Mutating a minibinder against an N-acetyltransferase

A methionine in a loop of the target offers a greasy side chain for a binder to gather around. Nearby lie a leucine in another loop, an arginine on a strand and a pair of acidic residues. The target is an N-acetyltransferase from Hyphomicrobiales incertae sedis, and the binder has 63 residues. All structures and binding outcomes here are computed predictions, not laboratory measurements.

Target sequence: MSGLPPSITLTGMIVRLEPLTAAHESEIAEAAKDPAIWKHTAFARTAHDYVASALKAQAEGEQVPFVVRRLSDGKVCGMSRLFEIDAHHRRCEIGYTWYIPEEWGTKVNPEAKLLLMTHCFEVWGARRVQFKTDHENLRSQAAIAKLGAVKEGVLRAHMIRPDGTQRHSVIYSVTNEEWPKVKAGLEARLD

Starting binder: MKKFSEMTKEERIAFLKEHEPGLYETLQRELARRAAKGKTPEELSELISKYLENLPKYIDSLQ

Folding the sequences together gives this model.
């Protein structure tokens, strides 16, 4: 029995989530050429650094990274990861998420979250999926809350940002008992 | 070889079933879910057409 969510392709109506391989790197670099993607992130400053850390964490059995490919033209349009994986307590986190600016505010993120949470709750058997974001990132906070995730609090002095400033992190979660309602809401947004 | 963009609707569905089973299965699940919610055959046919129209650039790039 694997202690990780299975690293398999997750196919939706508008995106396909593909397990990361080294072969994706050139497509990711092309997708992530706009520096706006990295300007205020805590997890990477370049596409190269993102991919290197993701491949390392995957190889170490710590994370399950995905590439988000849009089906309309087959181009990579973002990435996300399952991490903070605890098979004993059956919980994980979705994060390390970025999309190309063209897809900010589109249905790409809602469908990716539907696919990832369906995978976590219904295939792997998660009891809890969590999200963390920067206290100052109001867009990300709003997107997470719109999923129907419950805000649990603020982790004060949680991280040092790449520029040396202090990040407080807002933590949200969805439980397996809440998942059917959250799923229905996401499906309705995508209809 | 005939490109996906040149296929009929029926040919596209058959192509997906054989060569892109993830896309085919996703379409089938969505049709079933919408039918259970009372969508008409005409509405389901329109979903199929819209889904298949969004794929040619991606599929043809794989050929």
């Amino acid at each position: 029995m694997s202690g990780l969510p299975p690293s398999i392709t997750l196919t939706g109506m508008i995106v396909r989530l593909e397990p990361l391989t080294a072969a994706h790197e050139s497509e990711i670099a092309e997708a992530a050429k706009d520096p706006a993607i990295w300007k205020h992130t805590a997890f990477a400053r370049t596409a190269h650094d993102y991919v290197a850390s993701a491949l390392k964490a995957q190889a170490e059995g710590e994370q399950v990274p995905f590439v988000v490919r849009r089906l309309s033209d087959g181009k990579v349009c973002g990435m996300s990861r399952l991490f903070e994986i605890d098979a004993h307590h059956r919980r994980c986190e979705i994060g390390y998420t970025w999309y190309i600016p063209e897809e900010w505010g589109t249905k790409v993120n809602p469908e990716a979250k539907l696919l990832l949470m369906t995978h976590c709750f219904e295939v792997w058997g998660a009891r809890r999926v969590q999200f963390k974001t920067d206290h100052e990132n109001l867009r990300s906070q709003a997107a997470i809350a719109k999923l129907g995730a419950v805000k649990e609090g603020v982790l004060r002095a949680h991280m040092i940002r790449p520029d040396g400033t202090q990040r407080h992190s807002v933590i949200y979660s969805v439980t397996n008992e809440e998942w059917p309602k959250v799923k229905a809401g996401l499906e309705a947004r995508l209809d | 070889m005939k490109k996906f963009s040149e296929m009929t609707k029926e040919e596209r569905i058959a192509f997906l079933k054989e060569h892109e089973p993830g896309l085919y299965e996703t379409l089938q699940r969505e049709l079933a879910r919408r039918a259970a919610k009372g969508k008409t055959p005409e509405e389901l046919s329109e979903l199929i057409s819209k889904y298949l129209e969004n794929l040619p650039k991606y599929i043809d790039s794989l050929q």

The binder's helix 2 runs past the target's T11, G12 and M13 toward its acidic E187 and D191. Helix 3 meets the target's M13 and its loop from L71 to G74, while the binder's E20 forms a salt bridge with the target's R16. Each candidate is a mutation of the reference, the best binder so far, which at first is the starting design.

T26, in helix 2, rests against the target's T11, G12 and M13 and hydrogen bonds to the T11 backbone. Would you keep T26L or drop it?

Result: Drop it; predicted binding suffers badly. The complex can no longer be modelled with confidence. Leucine has no hydroxyl and is probably too bulky this close to the target's backbone.

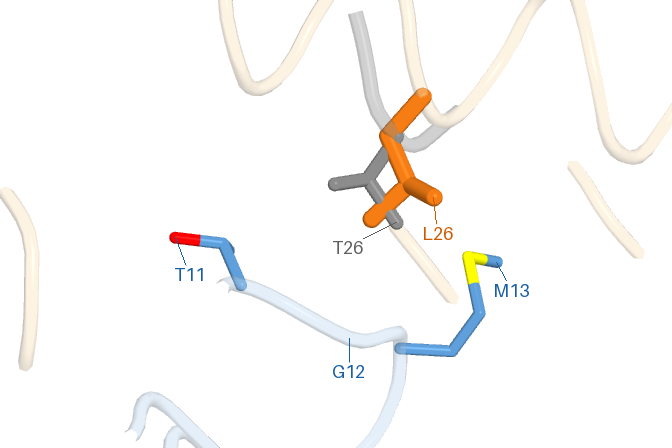
T26L beside the target's T11, G12 and M13, with the old side chain gray, the new one orange and target residues blue. Each close-up shows one of several predicted models, with close polar atoms joined by dashes; some don't hold up in repeat predictions, and the text doesn't count them.

R33, also in helix 2, lies along the target's E187 and forms a salt bridge with D191. What is the net effect of R33M?

Result: A large loss in predicted binding. Methionine only grazes E187. The binder's K37 switches from D191 to E187, and its K39 pairs with D191, but these lysines apparently cannot replace the arginine.

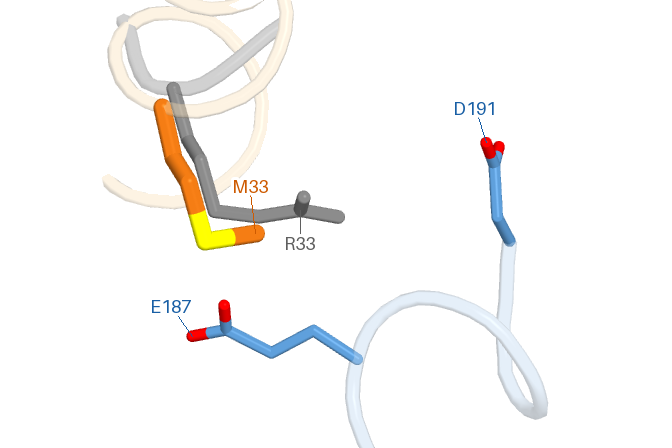
R33M with the target's E187 and D191.

Statement: R33H, putting an imidazole ring where arginine meets the target's E187 and D191, would impair recognition. True?

Result: True; predicted recognition is severely impaired. Histidine keeps the E187 contact but makes no salt bridge. It is shorter and mostly uncharged, which suggests that touching the acidic patch is not enough.

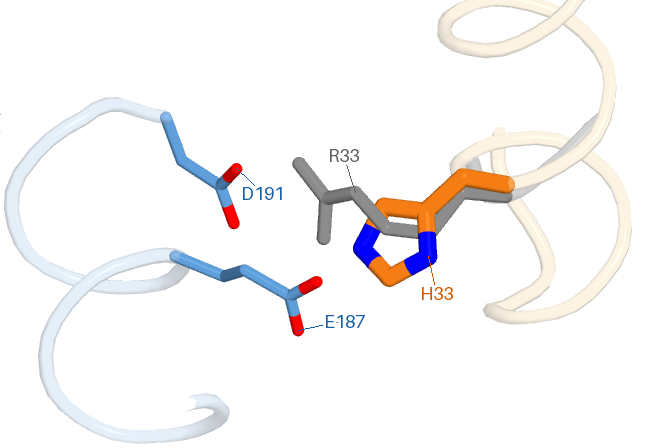
R33H with the target's E187 and D191.

R29, in helix 2, only brushes the target's T11. Would you keep R29L?

Result: Drop it; predicted binding suffers. Leucine makes no lasting contact with the target. So little contact is lost that the cause is unclear, though a positive charge may be useful near this partly acidic site.

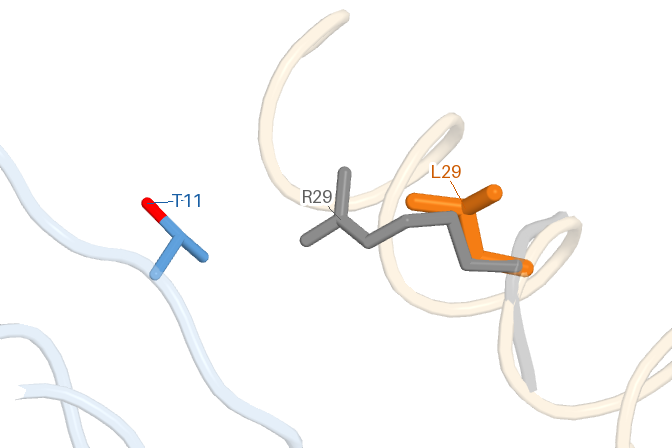
R29L with the target's T11.

L23, early in helix 2, makes a hydrophobic contact with the target's L71. What is the net effect of L23K?

Result: A large predicted loss, with no reliable placement of the binder. Lysine probably spoils a snug leucine pairing, and would bring positive charge near the target's R16.

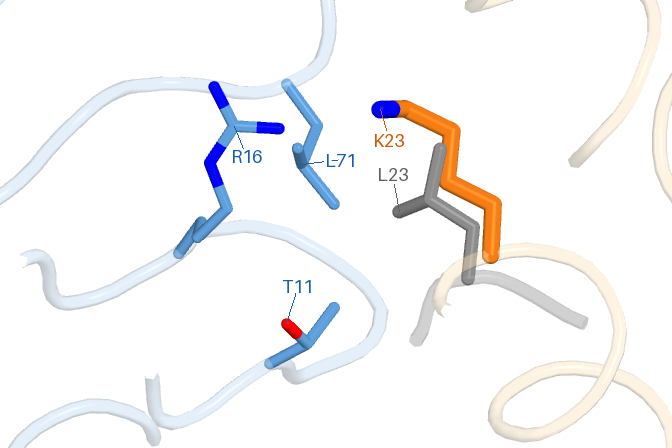
L23K with the target's T11, R16 and L71.

Statement: R33E, reversing the charge that faces the target's E187 and D191, would impair recognition. True?

Result: True; predicted recognition falls sharply, and the model settles on no trustworthy complex. Repulsion between glutamate and the two target carboxylates is the likely cause.

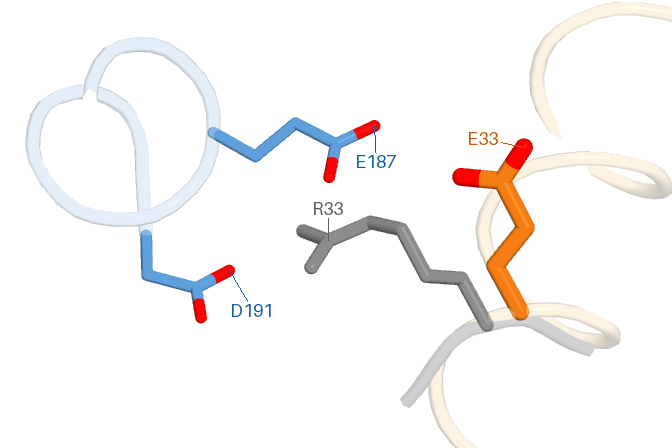
R33E with the target's E187 and D191.

G22, in helix 2, has no side chain and scarcely reaches the target's T11. Would you keep G22E?

Result: Either way; predicted binding hardly shifts, so the reference stands. Glutamate hydrogen bonds to T11, while the binder's K37 loses its salt bridge with D191. The gain and loss may cancel.

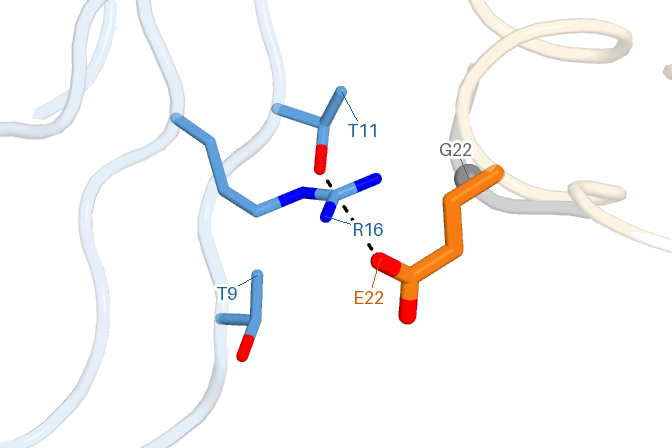
G22E with the target's T9, T11 and R16.

What is the net effect of G22T, which gives that same glycine, at the fringe of the target's T11, a short branched side chain?

Result: Essentially no net effect is predicted, and the mutation is not carried forward. Threonine settles against T11, but the binder's T26 loses its hydrogen bond to the T11 backbone. One contact seems to be traded for another.

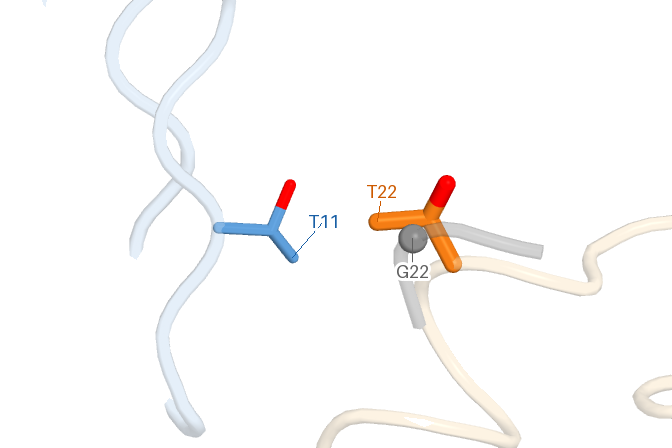
G22T with the target's T11.

R34, in helix 2, leans on the target's D191 and forms a salt bridge with it. Statement: R34V would impair recognition. True?

Result: True; predicted recognition is impaired. Valine has no sustained target contact, and the binder's L47 also leaves the target's M13. A short, neutral side chain presumably lacks both the reach and the charge that D191 calls for.

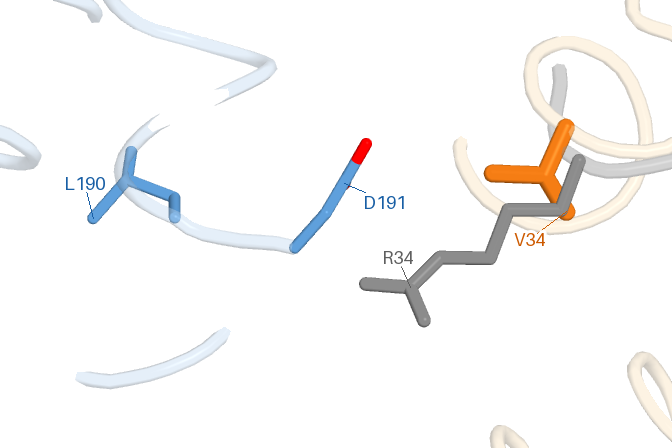
R34V with the target's L190 and D191.

L23Y puts an aromatic ring in place of the leucine touching the target's L71. Would you keep it?

Result: Drop it; predicted binding suffers. Tyrosine retains L71, reaches the target's T11 and hydrogen bonds to its R16. Meanwhile the binder's L55 replaces Y58 against L71. The larger ring may disturb the fit of helix 3, despite making more contacts of its own.

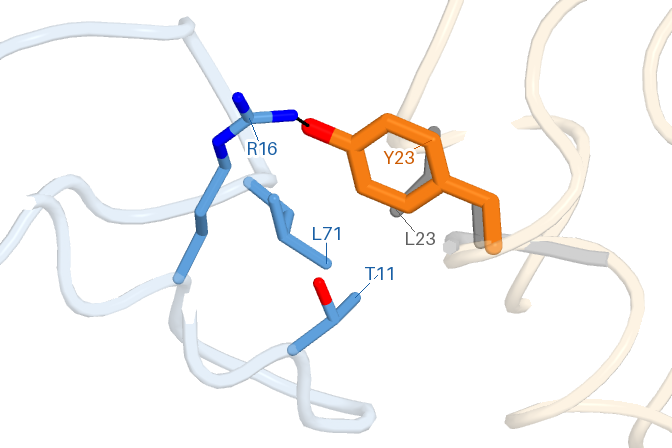
L23Y with the target's T11, R16 and L71.

What is the net effect of R33Q, which offers a neutral amide in place of the arginine at the target's E187 and D191?

Result: A predicted loss, though milder than with methionine, histidine or glutamate. Glutamine just skims E187, and the binder's K37 moves from D191 to E187. A new hydrogen bond from the binder's R29 to the target's T11 backbone may soften the damage. All four replacements point to a need for arginine's charge and length.

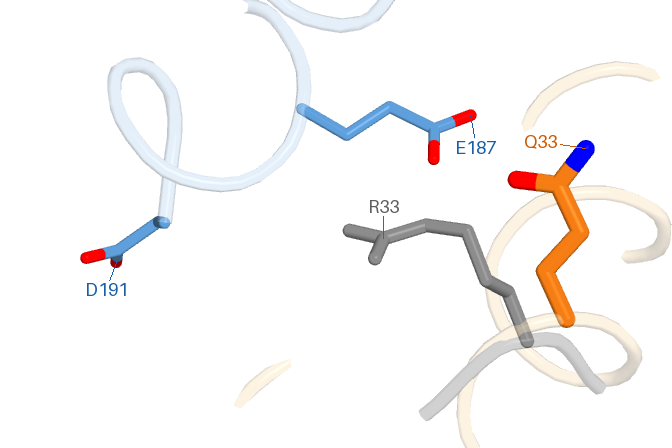
R33Q with the target's E187 and D191.

T26S removes a methyl group from the threonine that touches the target's T11, G12 and M13 and bonds to the T11 backbone. Statement: this would impair recognition. True?

Result: Not true; predicted recognition stays about steady, and the reference is retained. Serine touches T11 and G12 and hydrogen bonds to the G12 backbone, while the binder's R29 takes up the T11 backbone. Both position 26 and the binder's L47 lose contact with M13. Set beside T26L, this suggests that small size and a hydroxyl matter most here.

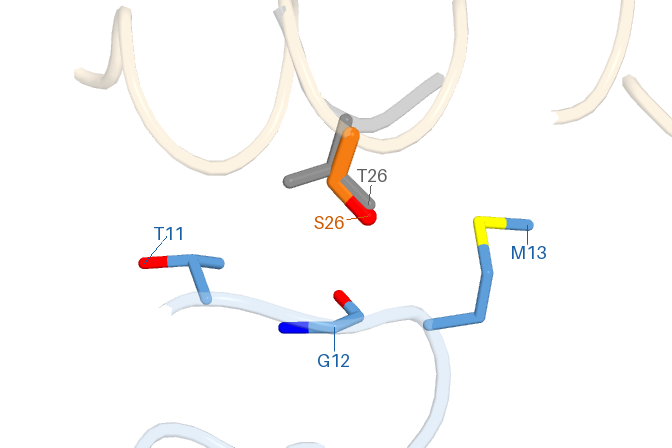
T26S with the target's T11, G12 and M13.

E30, in helix 2, lies against the target's M13, with its negative charge close to that of D191. Would you keep E30I?

Result: Drop it; predicted binding suffers heavily, and the binder's position becomes uncertain. The contacts do not explain this, since isoleucine removes an apparent repulsion. Glutamate might help position the binder's neighbouring arginines, or a branched side chain might fit poorly.

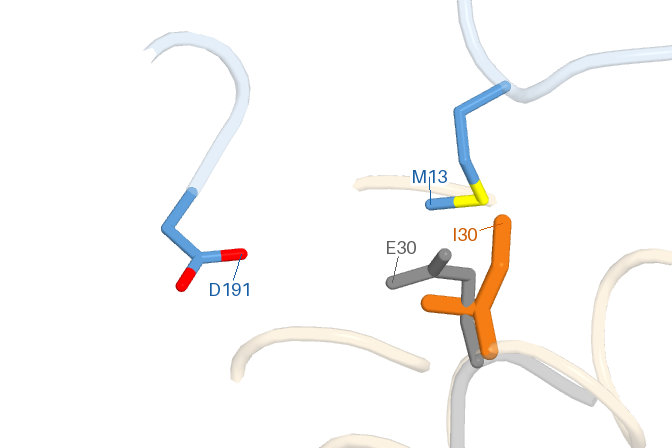
E30I with the target's M13 and D191.

Y58, in helix 3, covers the target's L71, D73 and G74 and hydrogen bonds to R16. What is the net effect of Y58M?

Result: A net gain in predicted binding, and this candidate becomes the reference. Methionine keeps L71 and G74 but gives up D73 and the hydrogen bond. A flexible hydrophobic chain may fit this loop more comfortably than a rigid ring.

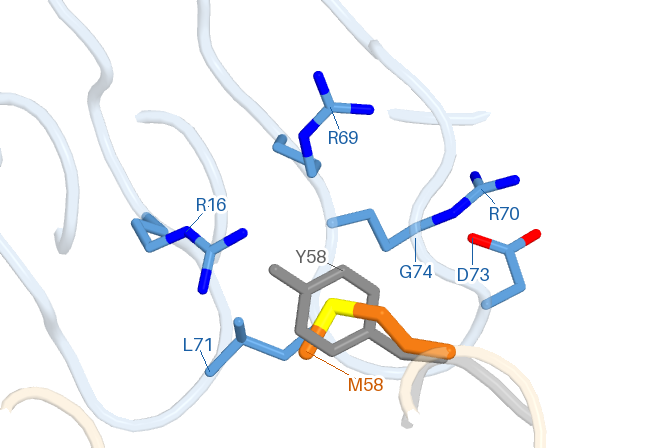
Y58M with the target's R16, R69, R70, L71, D73 and G74.

K57, in helix 3, rests against the target's D73. Statement: adding K57G to the Y58M reference would impair recognition. True?

Result: True; predicted recognition is impaired. Glycine makes only glancing contact with the target's S72 and D73. Losing a positive side chain beside an aspartate probably costs something, and glycine may also loosen the helix.

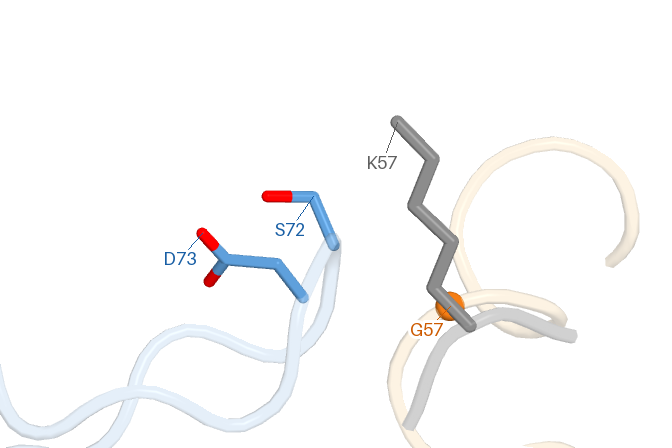
K57G with the target's S72 and D73.

G22T again replaces the glycine that just reaches the target's T11, this time on the Y58M reference. Would you keep it?

Result: Drop it; predicted binding now suffers greatly. As before, threonine meets T11 and the binder's T26 loses its backbone hydrogen bond, but now the binder's E20 also loses its salt bridge with the target's R16. With the Y58 hydrogen bond already gone, R16 may be left without a partner. A mutation tolerated in one background can be costly in another.

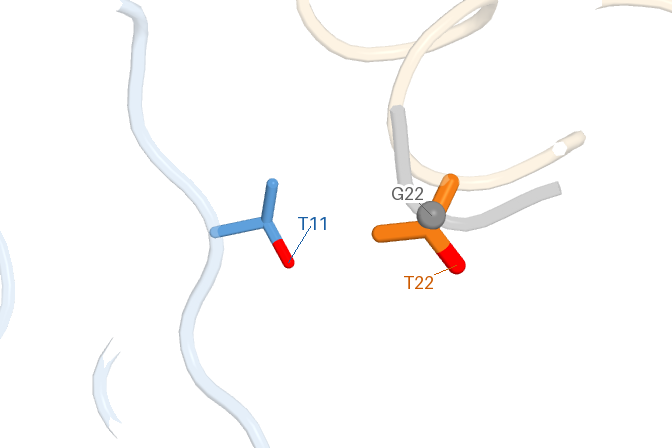
G22T on the Y58M reference, with the target's T11.

P56, in helix 3, has no persistent contact with the target. What is the net effect of adding P56V to the Y58M reference?

Result: A large gain in predicted binding, making this the new reference. Valine also stays clear of the target, but the binder's N54 now meets the target's S72, and its M58 reaches D73. Proline cannot donate a backbone hydrogen bond, so replacing it may let helix 3 settle more closely against that loop.

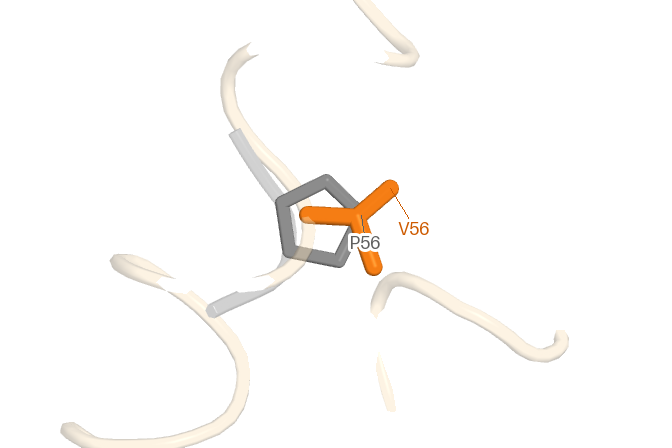
P56V, with no target residue near enough to be drawn.

The best design is Y58M+P56V. Its interface is modelled with confidence, and it is predicted to bind far better than the start.

Final binder: MKKFSEMTKEERIAFLKEHEPGLYETLQRELARRAAKGKTPEELSELISKYLENLVKMIDSLQ

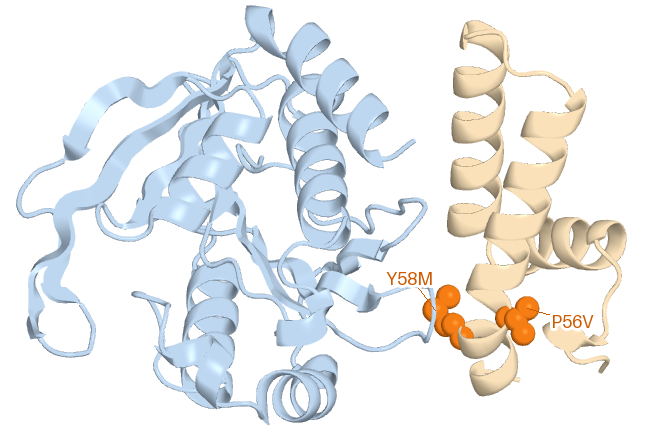
The whole final complex, with the target pale blue, the binder pale orange and the side chains that differ from the start as orange spheres.

For this target, the predictions favor long, positive side chains facing E187 and D191, especially arginines at binder positions 33 and 34, accompanied by K37. Against the target's T11 to M13 loop, they favor a small hydroxyl residue at binder position 26, with E30, L47 and Y51 gathered around M13. The target's L71 is best served by moderately sized hydrophobic residues, the binder's L23 and M58, joined by L55. The predictions also favor keeping the binder's R29, its K57 beside the target's D73 and its E20 paired with the target's R16, and using valine instead of proline at position 56.

In the binder, they argue against neutral or acidic residues at 33, valine at 34, bulk at 26, lysine or tyrosine at 23, isoleucine at 30 and glycine at 57. Side chains tried at 22 bring no predicted gain, and threonine there is strongly disfavored alongside M58.